# Nanobody edits at the surface of an HD domain-containing protein

The binder covers a surface of helices and loops, rich in charged side chains, on an HD domain-containing protein from Clostridiaceae. All structures and all changes in binding are computed, not measured.

Target sequence: MNKESKLMLSALNFEEGHNRRSNHILKVYALAKTIADCEGLSEKEKLVLHASAILHDIGIKICKEKYGDASQELQRKEAPLLAREFLKNAGYEEKAIHRILYLIKMHHSYEKIDRMDFQILVEADLMINVFEEGYYEIGLDRMKEIIKTRTGKDLLHNFLKTKLIS

Starting nanobody (VHH, 118 residues): QVQLQESGGGLVQAGGSLRLSCAASAAIFRFYTMGWYRQAPGKERAAAAAADPEGDTYAADSVKGRFTISRDNAKNTVYLQMNSLKPEDTAVYYCAALSDWLGKTLYWGQGTQVTVSS

Co-folded model of the target and the binder:
Amino acid sequence: MNKESKLMLSALNFEEGHNRRSNHILKVYALAKTIADCEGLSEKEKLVLHASAILHDIGIKICKEKYGDASQELQRKEAPLLAREFLKNAGYEEKAIHRILYLIKMHHSYEKIDRMDFQILVEADLMINVFEEGYYEIGLDRMKEIIKTRTGKDLLHNFLKTKLIS
Amino acid sequence: QVQLQESGGGLVQAGGSLRLSCAASAAIFRFYTMGWYRQAPGKERAAAAAADPEGDTYAADSVKGRFTISRDNAKNTVYLQMNSLKPEDTAVYYCAALSDWLGKTLYWGQGTQVTVSS
């Protein structure tokens, strides 16, 4: 079984059939993978991006259990610790782990986007969040500023025609 | 206009019980984790209990075993059953709706006072 499949199964097993969190993992993963392929990312970049997409919200469960809350600050504290364990057990190399943990920790800090792996993670996550929770925090103008890939812009345009009008 | 409506606060003697209610719009209730936060005099607002849309519940250590959160999906209402109340539970209690994905509280209620006398 390849590393990415081991990682996905580990994340889904950790969520113990929690419907919303399990579905969110799968949706963000699928969209991130799709955008990365259309944008021509290298296999090295895809390896980092796919793992980051699988694990980016892995801290929500433990934060709720420990604190009764899953704020961004709490997730930044807890998620990297847990994600490192999953990545090691799945056989990821330390250099990749370092980059993946950075993306997980910082995925809500859009001003920190530095490379295409981080950019695509944010695009996929933001669009899936809008599908699932609507348009409350970010706003359409802010989404247009954040989404930069051709594929992401095309997807956002499609959202405007069908999904983002309230 | 009002996204979250709280009720049920009041004055109670130590050892007593209260039940808080929070009604939400169907859209908020369906998508977000519903939670209760409290702010005691001179303290920061802190989480007390939460219930996600799947029905899983969580409680802060300080209230475990005494406070129980529940959801009534038919009425779009969450309840906080508070038993064995202590003077240190005196606080303004806020209903809140949280986006798990953004890691942020998006909506707050106006707050309801709970006062526990000795």

Residues are numbered sequentially along each chain, not by an antibody scheme. Each variant is made from the current lead, initially the starting design.

## Polar contacts across the three CDRs

Asp56→His in CDR2 with Ser99→Gly in CDR3 is a large predicted loss for binding. In the current lead, Asp56 only grazes target His18, while Ser99 hydrogen-bonds to target Glu133. Glycine has no hydroxyl to offer, but the variant cannot be placed reliably, and neither edit can be blamed alone.

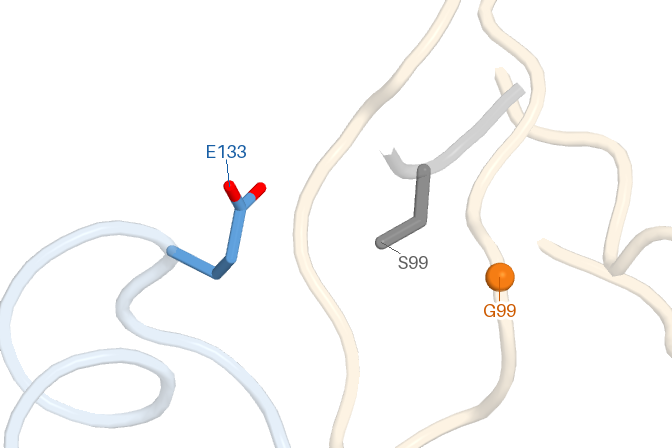
Ser99→Gly beside target Glu133, with the old side chain gray, the new one orange and target residues blue. Each close-up shows one of several predicted models, with close polar atoms joined by dashes; the description keeps to bonds found in a majority of the models.

Against the current lead, Thr33→Lys in CDR1 sharply lowers predicted affinity. Thr33 rests against target Lys64 and hydrogen-bonds to it. No dependable pose emerges for the variant, plausibly because the edit brings two positive charges together.

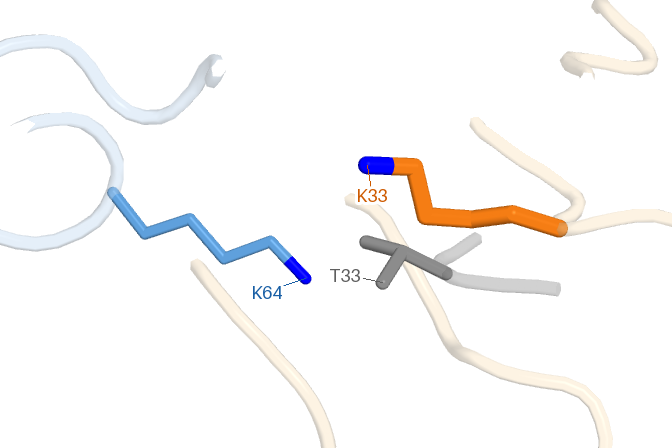
Thr33→Lys beside target Lys64.

Introduced together into CDR3, Ser99→Glu, Leu102→Lys and Tyr107→Asn severely compromise modelled affinity. Beforehand, Ser99 hydrogen-bonds to target Glu133, the Leu102 backbone bonds to target Gln72, and Tyr107 has no stable partner. Repulsion between the new glutamate and target Glu133 is one possible cause, though the new contacts are unresolved.

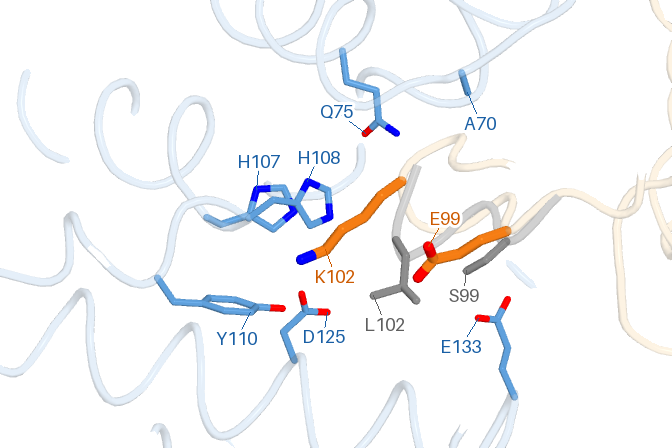
Leu102→Lys and Ser99→Glu, overlaid on the earlier pose, with target residues including Gln75, His108 and Glu133.

Asp52→Glu in CDR2 is predicted to bind more tightly than the current lead. The longer side chain keeps the hydrogen bond to target His18 and the salt bridge to target Arg21, and adds a bridge to target Lys64. That extra reach seems to outweigh hydrogen bonds lost by binder Phe31, Tyr32 and Thr33. This variant becomes the current lead.

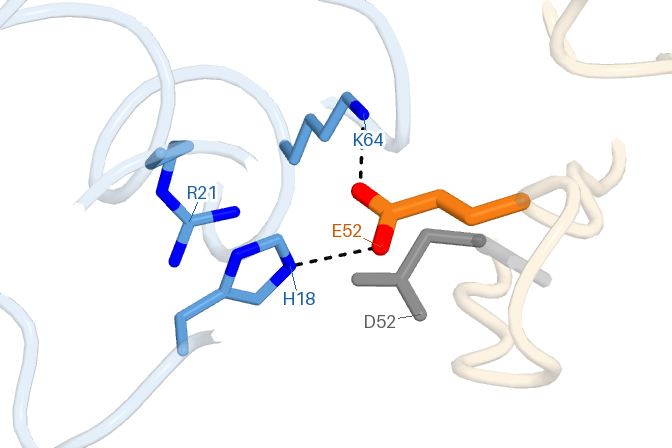
Asp52→Glu with target His18, Arg21 and Lys64.

## The CDR3 tip

Consider Leu102→Pro: computed affinity falls far below that of the current lead. The backbone bond to target Gln72 survives, but the side chain leaves target Tyr136 for Gln72 and His108. Neighbouring binder Trp101 loses its backbone bond to target His108, suggesting that proline's rigid ring distorts the loop.

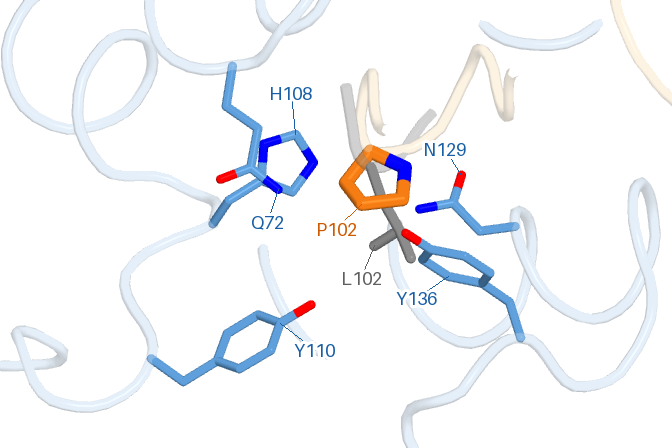
Leu102→Pro with target Gln72, His108, Tyr110, Asn129 and Tyr136.

## The basic patch and its surroundings

The predicted outcome for Glu52→Tyr with Asp56→Gln, both in CDR2, is a loss. Tyr52 lies against target Lys64 and bonds to its backbone, but a neutral ring cannot keep glutamate's two salt bridges. Both edited positions also lose hydrogen bonds to target His18. Removing two acids beside this basic patch probably contributes.

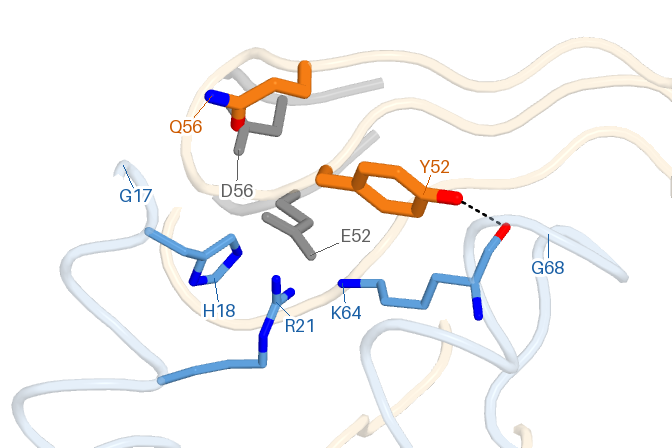
Glu52→Tyr and Asp56→Gln with target residues including His18, Arg21 and Lys64.

Phe31→Tyr in CDR1 is predicted to be roughly neutral for binding. The ring still sits on target Glu133 and Gly134 and now reaches Glu132, while binder Leu102 loses touch with target Tyr136. The added hydroxyl appears to bring no net benefit, and the edit is not kept.

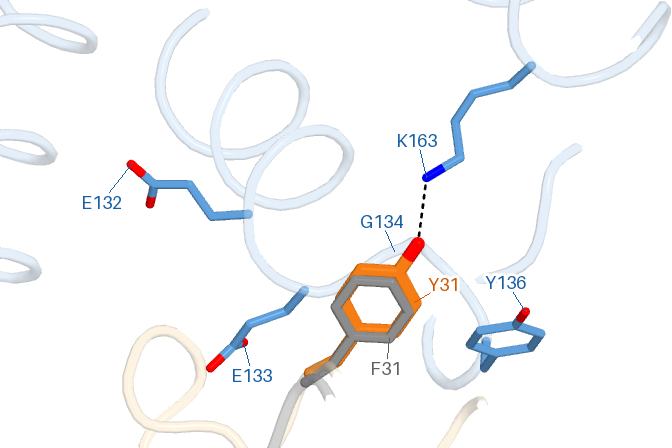
Phe31→Tyr with target residues including Glu132, Glu133 and Gly134.

Together, Tyr32→Leu, Glu52→Gly and Asp100→Glu, one in each CDR, keep predicted affinity near baseline. Leu32 meets target Glu133 as tyrosine does, and Gly52 gives up all steady contacts. Glu100 keeps the bridge to target Lys64, exchanges target Arg20 for Arg21, and touches target Ile60. It may therefore compensate for the missing binder Glu52. The current lead stands.

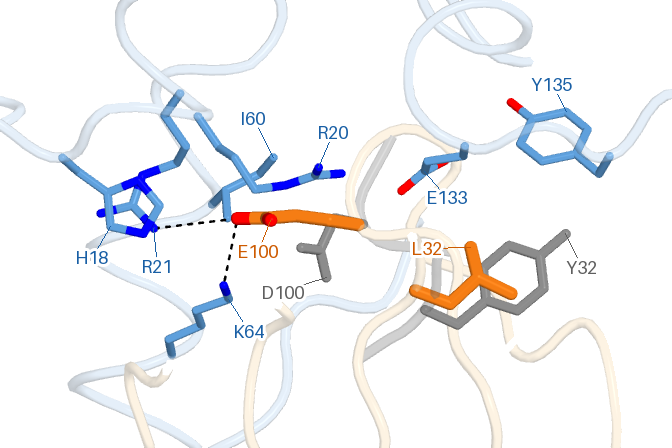
Asp100→Glu and Tyr32→Leu with target residues including Arg20, Arg21, Ile60, Lys64 and Glu133.

Placed in CDR3, Lys104→Asn roughly conserves modelled affinity. Either side chain only brushes target Gln72, which may be why the change of charge matters little. Lysine stays.

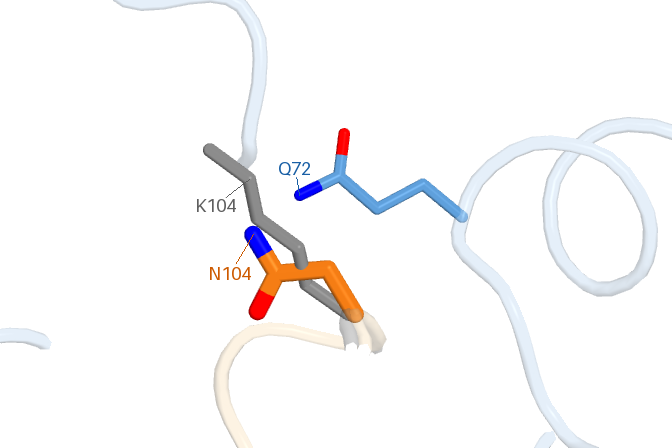
Lys104→Asn beside target Gln72.

Asp100→Ala in CDR3 is expected to bind far more loosely than the current lead. Alanine retains the backbone bond to target Glu133 but forfeits the salt bridges to target Arg20 and Lys64. Binder Glu54 picks up a bridge to that arginine, evidently too little to compensate. This single edit points to the carboxylate at position 100 as an anchor.

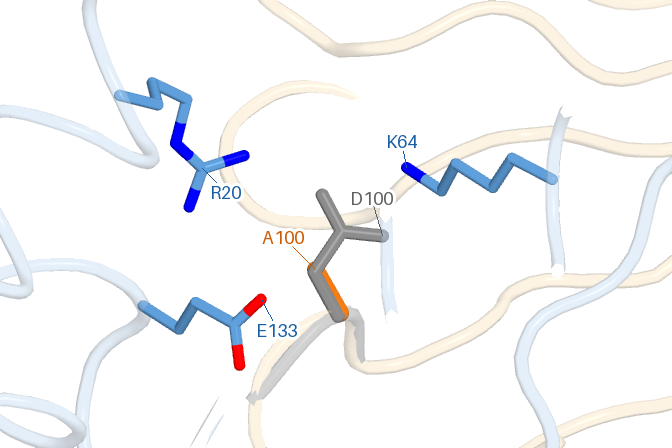
Asp100→Ala with target Arg20, Lys64 and Glu133.

## CDR3 packing and the flanking loops

Take Phe31→Leu in CDR1 with Leu98→Thr and Leu102→Tyr in CDR3: predicted affinity rises. Tyr102 keeps the backbone bond to target Gln72 and trades target Tyr136 for a broader surface of Leu126, Asn129, Glu137 and Ile138. That mix of nonpolar and polar groups plausibly suits a ring bearing a hydroxyl. Leu31 stays on target Glu133 and shifts from Gly134 to Tyr136, while Thr98 loses leucine's faint contacts. Binder Tyr102 is a likely contributor but is not tested alone. All three edits enter the current lead.

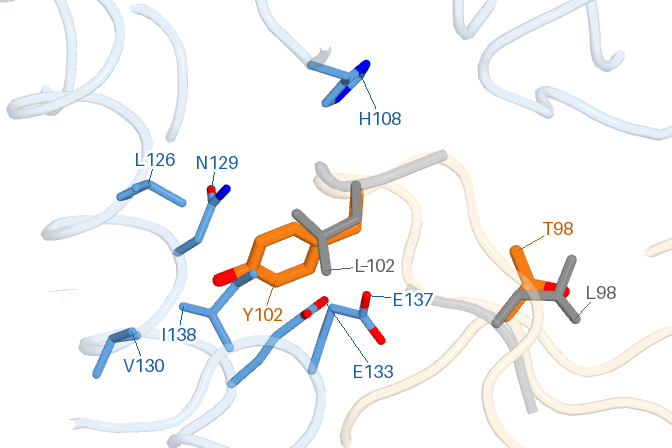
Leu102→Tyr and Leu98→Thr with target residues including Leu126, Asn129, Glu137 and Ile138.

The computed outcome for Ala59→Phe in CDR2 with Asp100→Glu in CDR3 is a gain over the current lead. Glu100 again switches from target Arg20 to Arg21 while holding Lys64, and adds contact with target Ile60 and a backbone bond to target Glu133. Position 59 stays peripheral, skimming target Glu65 before and Lys64 and Gly68 after. The contacts suggest that the longer acid helps, although its earlier appearance in a neutral combination leaves the credit uncertain. Both edits are carried forward.

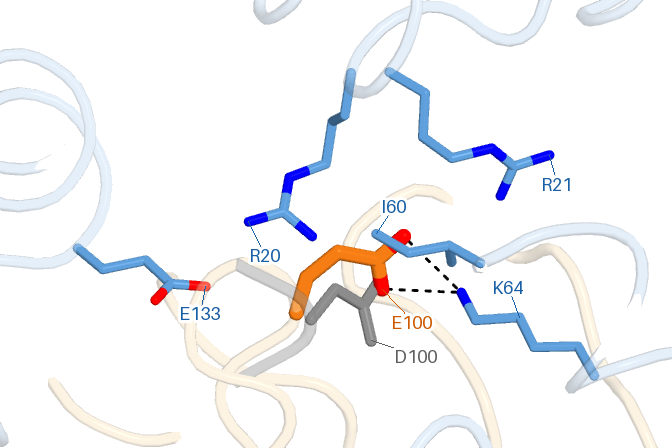
Asp100→Glu with target Arg20, Arg21, Ile60, Lys64 and Glu133.

Pro53→Leu in CDR2, combined with Gly103→Ser and Leu106→Pro in CDR3, is a large predicted loss. Position 53 nearly lets go of target Arg20, position 103 loses its backbone-to-backbone bond with target Gln72, and position 106 leaves target Glu137. Glycine may permit a backbone shape that serine disfavors, but any of these edits could be responsible.

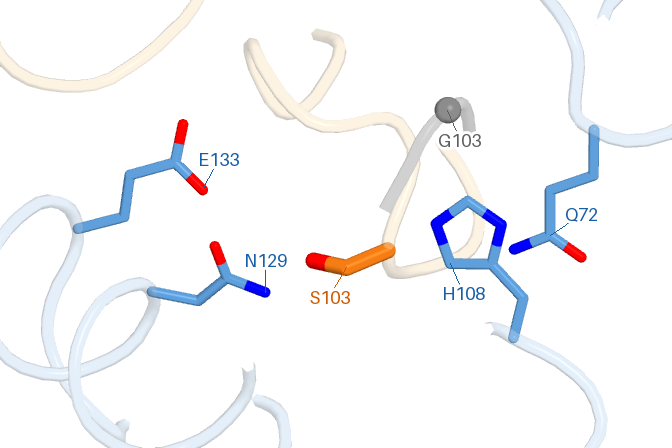
Gly103→Ser, with the old binder overlaid on the new pose, beside target Gln72, His108, Asn129 and Glu133.

Relative to the current lead, Pro53→Ser, Glu100→Arg and Tyr102→Leu greatly lower predicted affinity. The replaced residues contact target Arg20, the Arg21 and Lys64 pair, and the surface around Leu126, respectively. The variant has no trustworthy pose. Reversing the charge at position 100 is a likely cause, consistent with the alanine result.

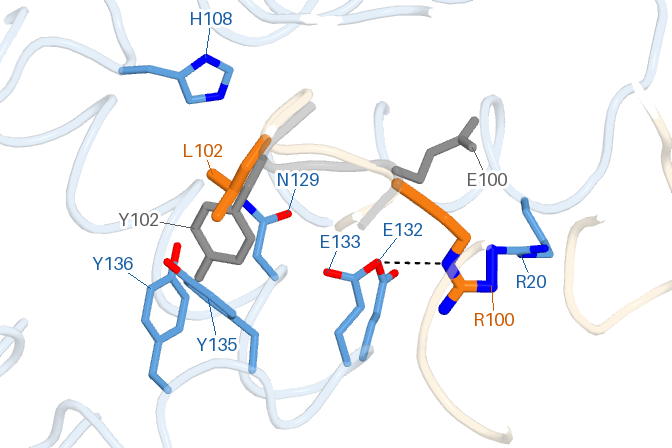
Tyr102→Leu and Glu100→Arg with target residues including Arg20, His108, Asn129 and Glu133.

Introducing Tyr32→Trp, Tyr102→Ser and Gly103→Pro compromises modelled affinity. Trp32 preserves the contacts with target Glu133 but not Tyr136. Small Ser102 hydrogen-bonds to target Asn129 in place of tyrosine's broad packing. Pro103 lies against target Ser71, Gln72 and His108 without glycine's backbone bond, perhaps because proline lacks an amide hydrogen. Binder Glu100 also loses target Arg21 and Ile60, suggesting a disturbance along CDR3.

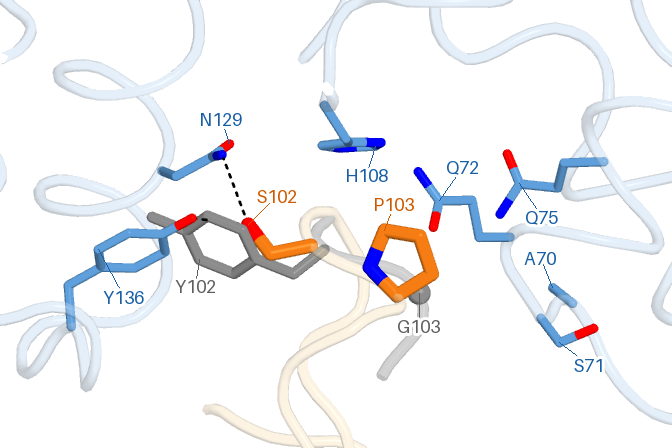
Tyr102→Ser and Gly103→Pro with target residues including Ser71, Gln72, His108 and Asn129.

Tyr58→Gln in CDR2 with Ser99→Asp in CDR3 is predicted to bind far more weakly than the current lead. The edits remove a ring resting on target Lys64 and Gly68 and put an acid where serine bonds to target Glu133. Lost packing and charge repulsion are both plausible, but no reliable pose is available to distinguish them.

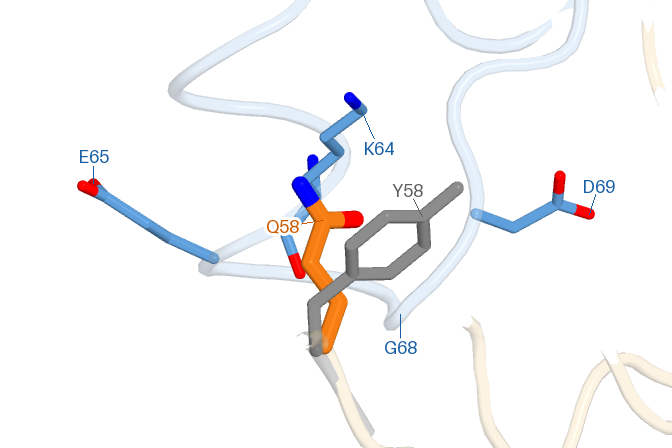
Tyr58→Gln, overlaid on the earlier pose, with target Lys64, Glu65, Gly68 and Asp69.

## The whole interface

The best design carries Phe31→Leu, Asp52→Glu, Ala59→Phe, Leu98→Thr, Asp100→Glu and Leu102→Tyr. Its predicted binding is far better than that of the start, and its interface is modelled with confidence.

Final sequence: QVQLQESGGGLVQAGGSLRLSCAASAAIFRLYTMGWYRQAPGKERAAAAAAEPEGDTYFADSVKGRFTISRDNAKNTVYLQMNSLKPEDTAVYYCAATSEWYGKTLYWGQGTQVTVSS

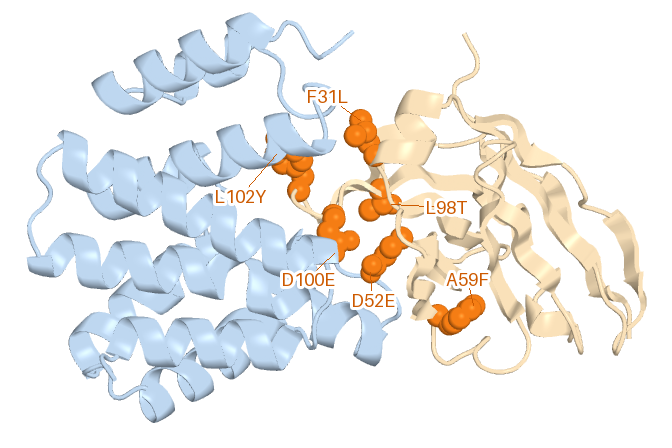
The final complex, with the target pale blue, the binder pale orange and side chains that differ from the start as orange spheres.

The predictions favor acids facing target Arg21 and Lys64, with glutamate at binder positions 52 and 100 in the best combination. They also favor an aromatic CDR3 tip: binder Tyr102 covers the surface around target Leu126 and Ile138, and binder Trp101, never edited, spans target Arg20, His24, Ile60 and Asn129. Binder Ser99, Gly103, Pro53 and Tyr58 appear worth keeping, the first two for hydrogen bonds and the others for packing, although each is changed only alongside other edits. Binder positions 31 and 104 tolerate the replacements tried.

The predictions most clearly disfavor lysine at binder position 33, loss of the acid at 100, and proline at 102. Less certainly, they disfavor an acid at 99, opposite target Glu133.